Varying an antibody Fv against tubulin-specific chaperone A

The target, tubulin-specific chaperone A from Alveolata: MPLDPALKQLQIKVGAAKRTKKEYEAYVKEEGTQRSKIDAMRTTGEEEADIKKQMEVLNDTLTVLPDARHRLQKYATELRDFLAESHQEVPVVEGEDPEVQIILEARQLLREVDQTLGTQTAEEEPAEDVAGTGGTADVGDF

The starting antibody Fv: VH: QVQLQESGPGLVKPSQTLSLTCSFSGFSSSSRFMSAGWIRQPSGKGLEWLAHIDFFDDKYYNPSLKSRLTISKDTSKNQVSLKITSVTAADTAVYFCARILVRSRSLGSWGQGTLVTVSS VL: DIQMTQSTSSLSASVGDRVTITCRASQSILGDLNWYQQKPGKAVKLLIYWADNLESGVPSRFSGSGSGTDYTLTISSLQQEDFATYFCQQGLDGVFTFGQGTKLEIK

Computed backbone of the complex, before any changes:
């Protein structure tokens, strides 16, 4: 049966937010991986030129993180507003209907997004933490 | 800065498989961040997205061409490749690769393009 | 699938003109729209991302606006180097869709 146009639009918004959450979380994870790699390179005494190249990779990631977070906030807000306007009266307890399952997915996704964004907003380390080559003054790269 | 360069055969006969390679430079040797796509442009016409492969190695294909397309990534070589099977004259175009930015799903850096002509 | 339409295929203008290029989506794309510039012999250049964010290194005479289904690219005072073809693109639904392009020509 054809999906109701409002539910089709909901499915698109859920997909967009889900993809954007996955992308944001991947960049957060990649930042951690890149920082660990730089720390390891310094410990093993790798060439400074190679460390600088890895720091440029980290800087690229740090540049994207605020934009990735903002995009996720935007899509979460759009999904939240659409859901409240279009589907606030849908019963979700014990729902087995596939259309109700999309709404349940949307609500769960929004809870996960709120947790992800709260963690990142409050706990993000400054970019200048990666400038420490044995105690060099923090110049705040990025 | 990331630079992209397409490599392709120039001329391909109908019914053959077209193989294209996009090489990235300007990354360190351990780049796992390759997210890139292929776009083509027939002479005097617009841009048509073909496929892309993202940071997670998930693959996305233009639905109208999906059965003929295969995209792959080789992070050890910093390369992204595209194959198009059973080519016809309609596949004659300039083929571009471009880096996809996660934040906006925008094509932030493009290669210069390589012309592929399908002709007997 | 989401279709992108640039209704004007060609536009003539003079240096100094204010130029507006439009792009319409077949359904709401939540401002997830990008603008590109293509010149012969040069790599395609990203101008605007997320409808209204200027990409680094792009002159401030370029701006974007729009929401929902209707988007515009504006060049506030056209320069000689701005004669090119302009494309919009969306990627909201996991595929990338370009508009047909608008060629900006010297009058």
């Amino acid at each position: 049966m054809p999906l109701d146009p409002a539910l089709k639009q909901l499915q698109i918004k859920v997909g967009a937010a889900k993809r954007t959450k996955k992308e944001y979380e991947a960049y957060v994870k990649e930042e951690g991986t890149q920082r660990s790699k730089i720390d390891a390179m310094r410990t093993t005494g790798e060439e400074e030129a190679d460390i600088k190249k890895q720091m440029e990779v980290l800087n690229d990631t740090l540049t994207v993180l605020p934009d990735a977070r903002h995009r996720l906030q935007k899509y979460a807000t759009e999904l939240r507003d659409f859901l409240a306007e279009s589907h606030q009266e849908v019963p979700v307890v014990e729902g087995e209907d596939p259309e109700v399952q999309i709404i349940l997915e949307a609500r769960q996704l929004l809870r996960e997004v709120d947790q992800t964004l709260g963690t990142q907003t409050a706990e993000e380390e400054p970019a200048e933490d990666v400038a420490g080559t044995g105690g060099t003054a923090d110049v705040g790269d990025f | 800065q990331v630079q992209l360069q397409e490599s392709g055969p120039g001329l391909v006969k109908p019914s053959q498989t077209l193989s294209l390679t996009c090489s990235f430079s300007g990354f360190s040797s351990s780049s796992r961040f390759m997210s890139a796509g292929w776009i083509r442009q027939p002479s005097g016409k617009g841009l048509e997205w073909l496929a892309h492969i993202d940071f997670f190695d998930d693959k996305y294909y233009n639905p109208s061409l999906k059965s003929r397309l295969t995209i792959s990534k080789d992070t050890s070589k910093n390369q992204v490749s595209l194959k198009i099977t059973s080519v016809t004259a309609a596949d004659t175009a300039v083929y571009f690769c471009a880096r996809i930015l996660v934040r906006s799903r925008s094509l932030g850096s493009w290669g210069q393009g390589t012309l592929v002509t399908v002709s007997s | 699938d989401i279709q992108m339409t640039q209704s004007t295929s060609s536009l003539s203008a003079s240096v100094g003109d204010r130029v507006t290029i439009t792009c319409r989506a077949s359904q709401s794309i939540l401002g997830d729209l990008n603008w590109y510039q293509q010149k012969p012999g040069k790599a395609v250049k990203l101008l605007i991302y997320w409808a209204d964010n200027l990409e680094s290194g792009v002159p401030s005479r370029f701006s974007g606006s729009g929401s929902g289904t209707d988007y515009t690219l504006t060049i506030s005072s056209l320069q000689q180097e701005d004669f090119a073809t302009y494309f919009c693109q969306q990627g909201l639904d996991g595929v990338f869709t370009f508009g047909q392009g608008t060629k900006l020509e010297i009058k």

Antibody residues are marked HC for the heavy chain or LC for the light chain, and are numbered sequentially along each. Residues without a chain label belong to the target.

The site was a helical surface rich in charged side chains. In the starting design, HC R32, HC D58, HC R103 and HC R105 formed salt bridges with target residues E30, K22, D67 and E23, respectively. LC D32 paired with R71, while LC L30 and LC L92 both rested against Y75.

All structures here were computed, and every effect on binding was predicted from those modelled interfaces, with nothing measured. Each trial made one change to the best design so far, called the reference.

The first trial, HC V102N in CDR-H3, was expected to enhance affinity. Valine had rested against the ring of Y27, and asparagine kept that contact while adding a hydrogen bond to the same residue. Tyrosine offers both a flat surface and a polar hydroxyl, so a small amide may have made fuller use of it than valine could. This variant became the reference.

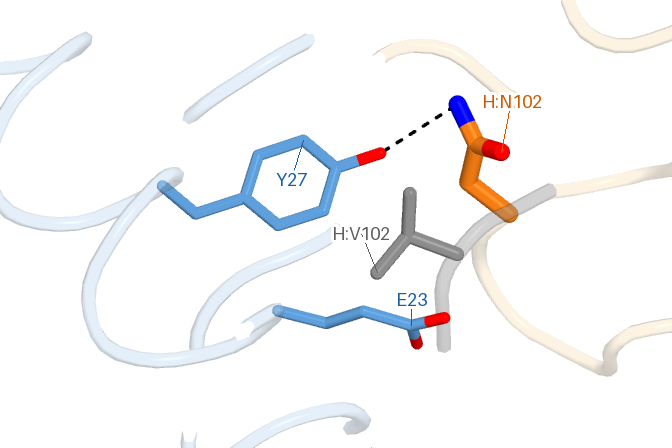
HC V102N beside target residues E23 and Y27, with the old side chain in gray, the new one in orange and the target's residues in blue. Each close-up shows one of several predicted models, with close polar atoms joined by dashes; a bond that most other predictions lack is treated as absent in the text.

Next, LC G91D in CDR-L3 left predicted affinity about the same. Glycine had only grazed R19, whereas aspartate formed a salt bridge with R71, and LC D32 settled against Y75. A charged group must shed some water to join an interface, which may have offset the new attraction. The change was not kept.

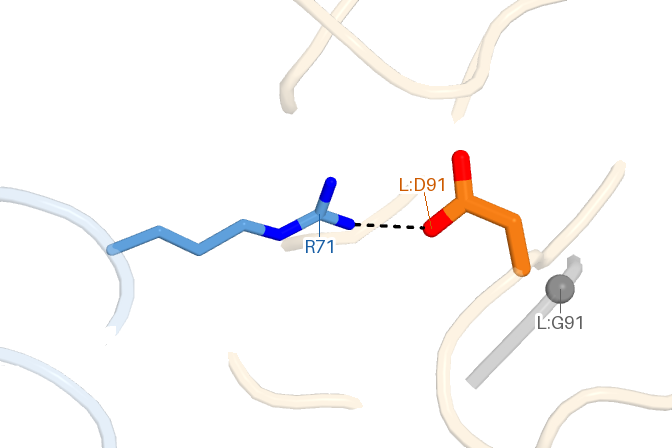
LC G91D with target residue R71.

HC S29P, in CDR-H1, also made no clear difference to predicted binding. Serine had made a glancing contact with V57, and proline made an equally faint one with K53. Proline restricts a loop's backbone, but with so little contact on either side of the swap there was probably little at stake. Serine stayed.

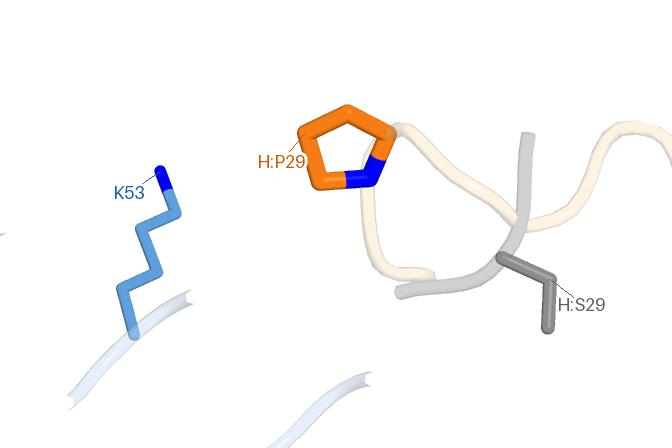
HC S29P near target residue K53, with the old binder laid onto the new pose.

With LC G94Q in CDR-L3, predicted affinity was essentially unchanged. Glutamine lay against R19, which glycine had scarcely reached. However, the backbone hydrogen bond between LC L92 and R19 disappeared, as did the salt bridge between HC D58 and K22. The gain and losses may have cancelled, and the reference kept its glycine.

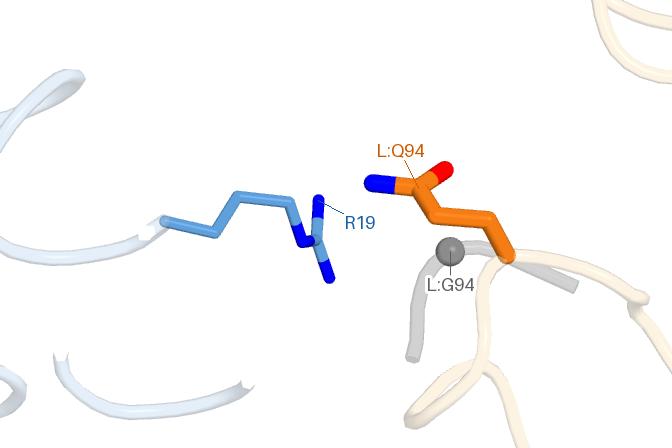
LC G94Q with target residue R19.

HC R105W in CDR-H3 gave a poorer predicted binder. The arginine had mixed surroundings: it formed a salt bridge with E23 and a hydrogen bond with T20, but sat close to the positive charges of R19 and R71. Tryptophan removed that repulsion, touched all four residues and hydrogen-bonded to E23. It could not preserve the salt bridge, though, and the one between HC R103 and D67 was lost too. The bulky ring may have disturbed the loop more than its contacts repaid, and it was not retained.

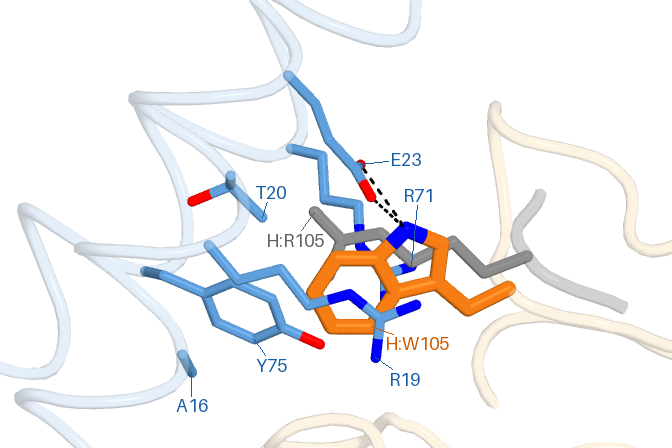
HC R105W among target residues A16, R19, T20, E23, R71 and Y75.

Back in CDR-L3, LC D93N was expected to leave affinity much as it was. Aspartate had only brushed R19. Its neutral counterpart fitted against G15 and hydrogen-bonded to the backbone of A16, while LC L92 lost its backbone hydrogen bond with R19. This looked like an even trade, and the reference stood.

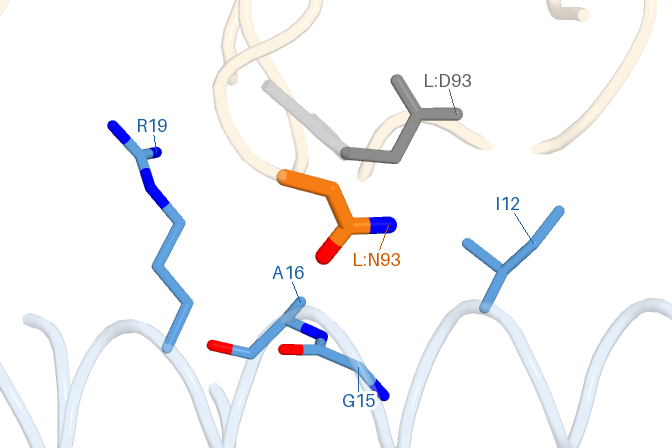
LC D93N with target residues I12, G15, A16 and R19.

The CDR-L1 change LC D32M was expected to reduce affinity sharply. The variant could not be placed on the target with confidence, so there were no new contacts to interpret. In the reference, the aspartate made only slight contact with Y75, too little to explain such a loss. In the starting model, however, it had hydrogen-bonded to Y75 and paired with R71, suggesting a polar role that methionine could not fill. Aspartate was retained.

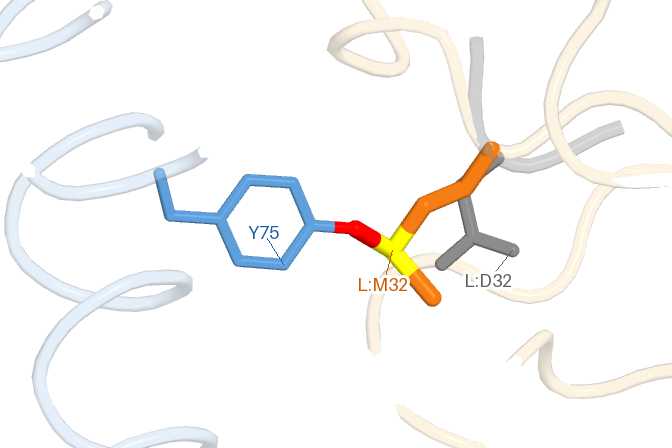
LC D32M with target residue Y75.

HC R103P in CDR-H3 produced a better predicted binder. Arginine had lain against D67 and formed a salt bridge with it; proline gave that up and nestled against the small, nonpolar A68. Nearby, HC R105 no longer pressed against R71, separating two positive charges. A snug fit, a stiffer loop and reduced repulsion could each have helped, although this trial could not distinguish them. The new reference carried HC V102N and HC R103P.

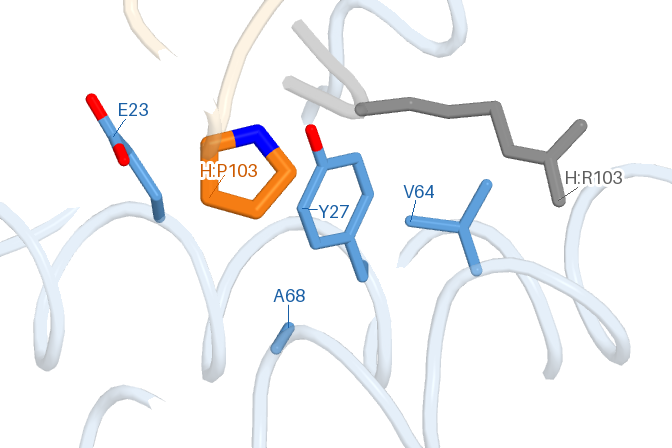
HC R103P with target residues E23, Y27, V64 and A68, with the old binder laid onto the new pose.

On that background, HC R105Y had little effect on predicted affinity. Tyrosine leaned against R19, replacing an arginine that had bonded to T20 and E23 but also brought its charge close to that of R19. Relief from repulsion may have balanced the lost polar contacts. Arginine remained in the reference.

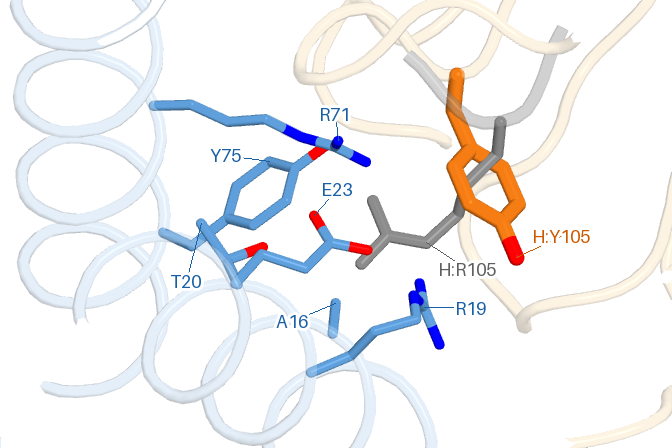
HC R105Y among target residues A16, R19, T20, E23, R71 and Y75.

In CDR-H2, HC D58P was expected to reduce affinity. Aspartate had formed a salt bridge with K22, whereas proline found no lasting contact. The effects spread: HC F56 came away from K22, LC I2 and LC D93 left I12, and HC D54 ended up near the similarly charged E23. New contacts from HC Y60 to R19 and a backbone hydrogen bond between HC P103 and R71 apparently did not compensate. The change was dropped.

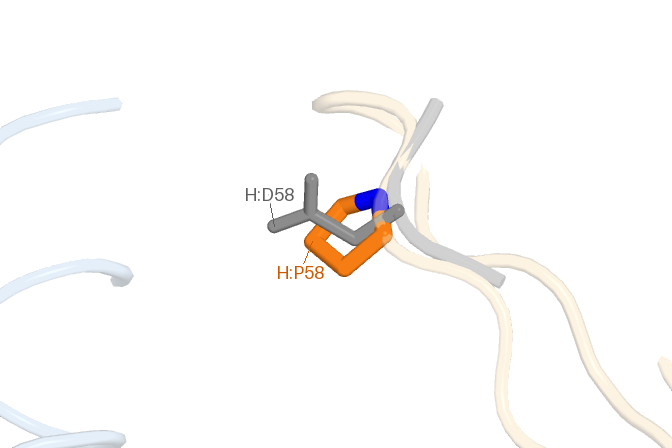
HC D58P, with the old binder laid onto the new pose and no target residue close enough to be drawn.

At the same position, HC D58F gave a far poorer predicted binder. No reliable bound arrangement emerged, leaving the phenylalanine's contacts unknown. Like proline, it removed the negative charge facing K22, and its large ring may also have been hard to accommodate. Together, the two trials suggested that this salt bridge mattered, and aspartate stayed.

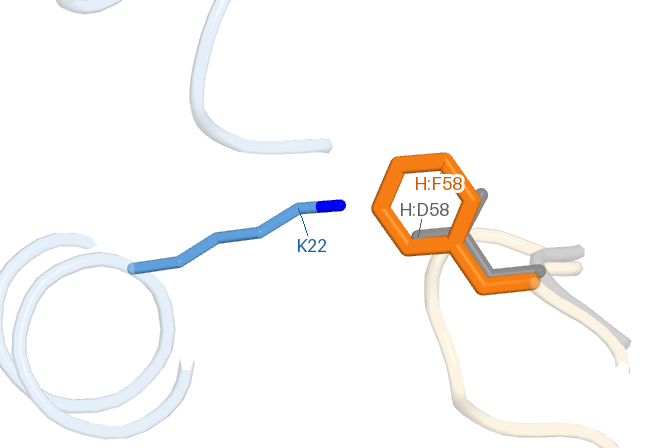
HC D58F near target residue K22, with the variant laid onto the earlier design's pose.

Predicted binding held steady with HC F33L in CDR-H1. Phenylalanine had rested on E30; leucine touched both E30 and Y27, and HC R105 gained contact with R19. Either hydrophobic side chain seemed able to cover this patch, so an aromatic ring was probably not essential. The reference was unchanged.

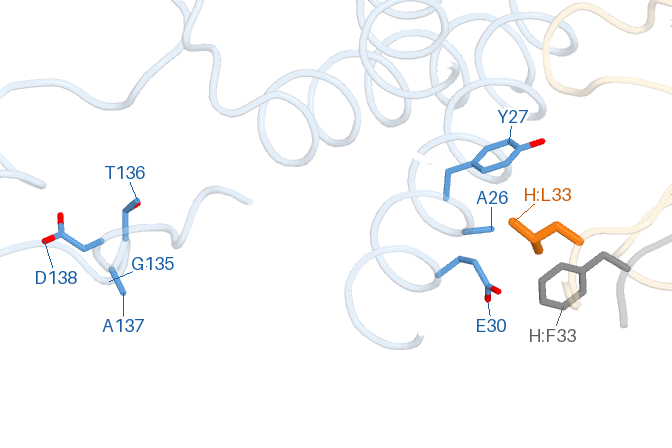
HC F33L with target residues including A26, Y27 and E30.

LC G94D in CDR-L3 was expected to enhance affinity. Where glycine had hardly met R19, aspartate formed a salt bridge with it. HC R105 came against R19 and LC Q27 against Q9, although HC R105 lost its salt bridge with E23. Glutamine had also reached R19 from this position without a predicted benefit, which pointed to the negative charge as the useful feature, though that trial used an earlier reference. The change was carried forward.

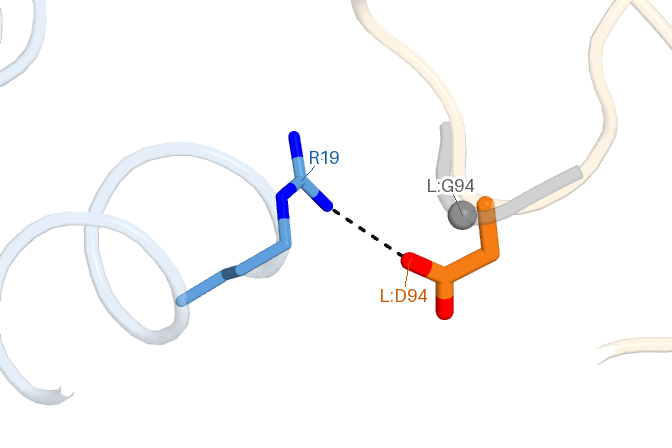
LC G94D with target residue R19.

Tried again on this reference, HC R105Y made a much poorer predicted binder. Both side chains lay against R19, tyrosine removed the repulsion there, and LC L30 gained a backbone hydrogen bond with K74. These contacts did not explain the loss. The same change had been neutral before LC G94D was added, so its effect appeared to depend on the surrounding design. Arginine was kept.

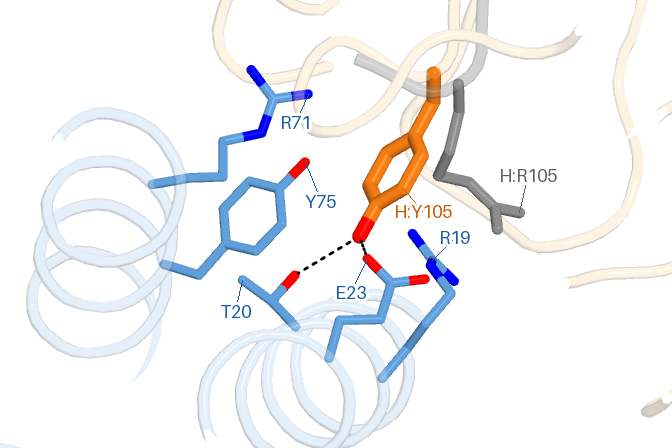
HC R105Y among target residues R19, T20, E23, R71 and Y75.

The best design overall combined HC V102N, HC R103P and LC G94D: VH: QVQLQESGPGLVKPSQTLSLTCSFSGFSSSSRFMSAGWIRQPSGKGLEWLAHIDFFDDKYYNPSLKSRLTISKDTSKNQVSLKITSVTAADTAVYFCARILNPSRSLGSWGQGTLVTVSS VL: DIQMTQSTSSLSASVGDRVTITCRASQSILGDLNWYQQKPGKAVKLLIYWADNLESGVPSRFSGSGSGTDYTLTISSLQQEDFATYFCQQGLDDVFTFGQGTKLEIK

It was a far better predicted binder than the starting Fv, and its interface was modelled with moderate confidence.

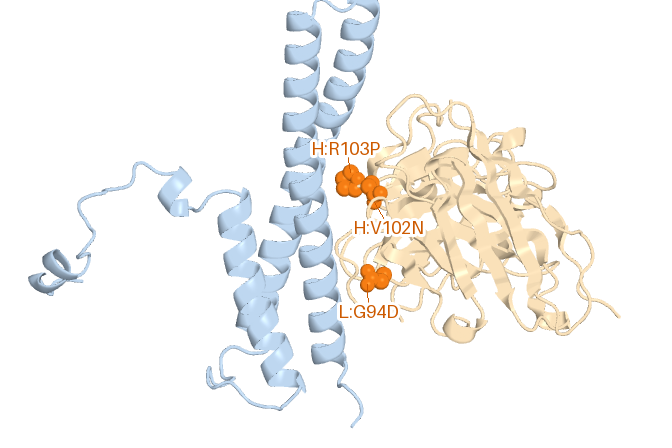
The whole final complex, with the target in pale blue, the binder in pale orange and the side chains that differ from the start as orange spheres.

For this target, the predictions favored well-placed acidic side chains opposite its basic ones: HC D58 at K22, LC D94 at R19, and LC D32 at R71, with a further hydrogen bond to Y75. Hydrophobic contacts surrounded those pairs. HC F33, HC F55 and HC F56 covered the helix from K22 to E30, where HC R32 added a salt bridge. LC L30, LC W50 and LC L92 covered the stretch from D67 to E78, with LC L92 also reaching I12 and A16. Of these hydrophobic positions, only HC 33 was varied, and it tolerated leucine.

In CDR-H3, the predictions favored a small polar amide at HC 102, although its hydrogen bond to Y27 was not evident in the final model, and a compact proline at HC 103 against D67 and A68. Arginine was the safest choice tried at HC 105, where aromatic rings were neutral at best. The predictions argued against nonpolar replacements for HC D58 or LC D32, and against assuming that an extra contact, even a salt bridge, would improve the interface as a whole.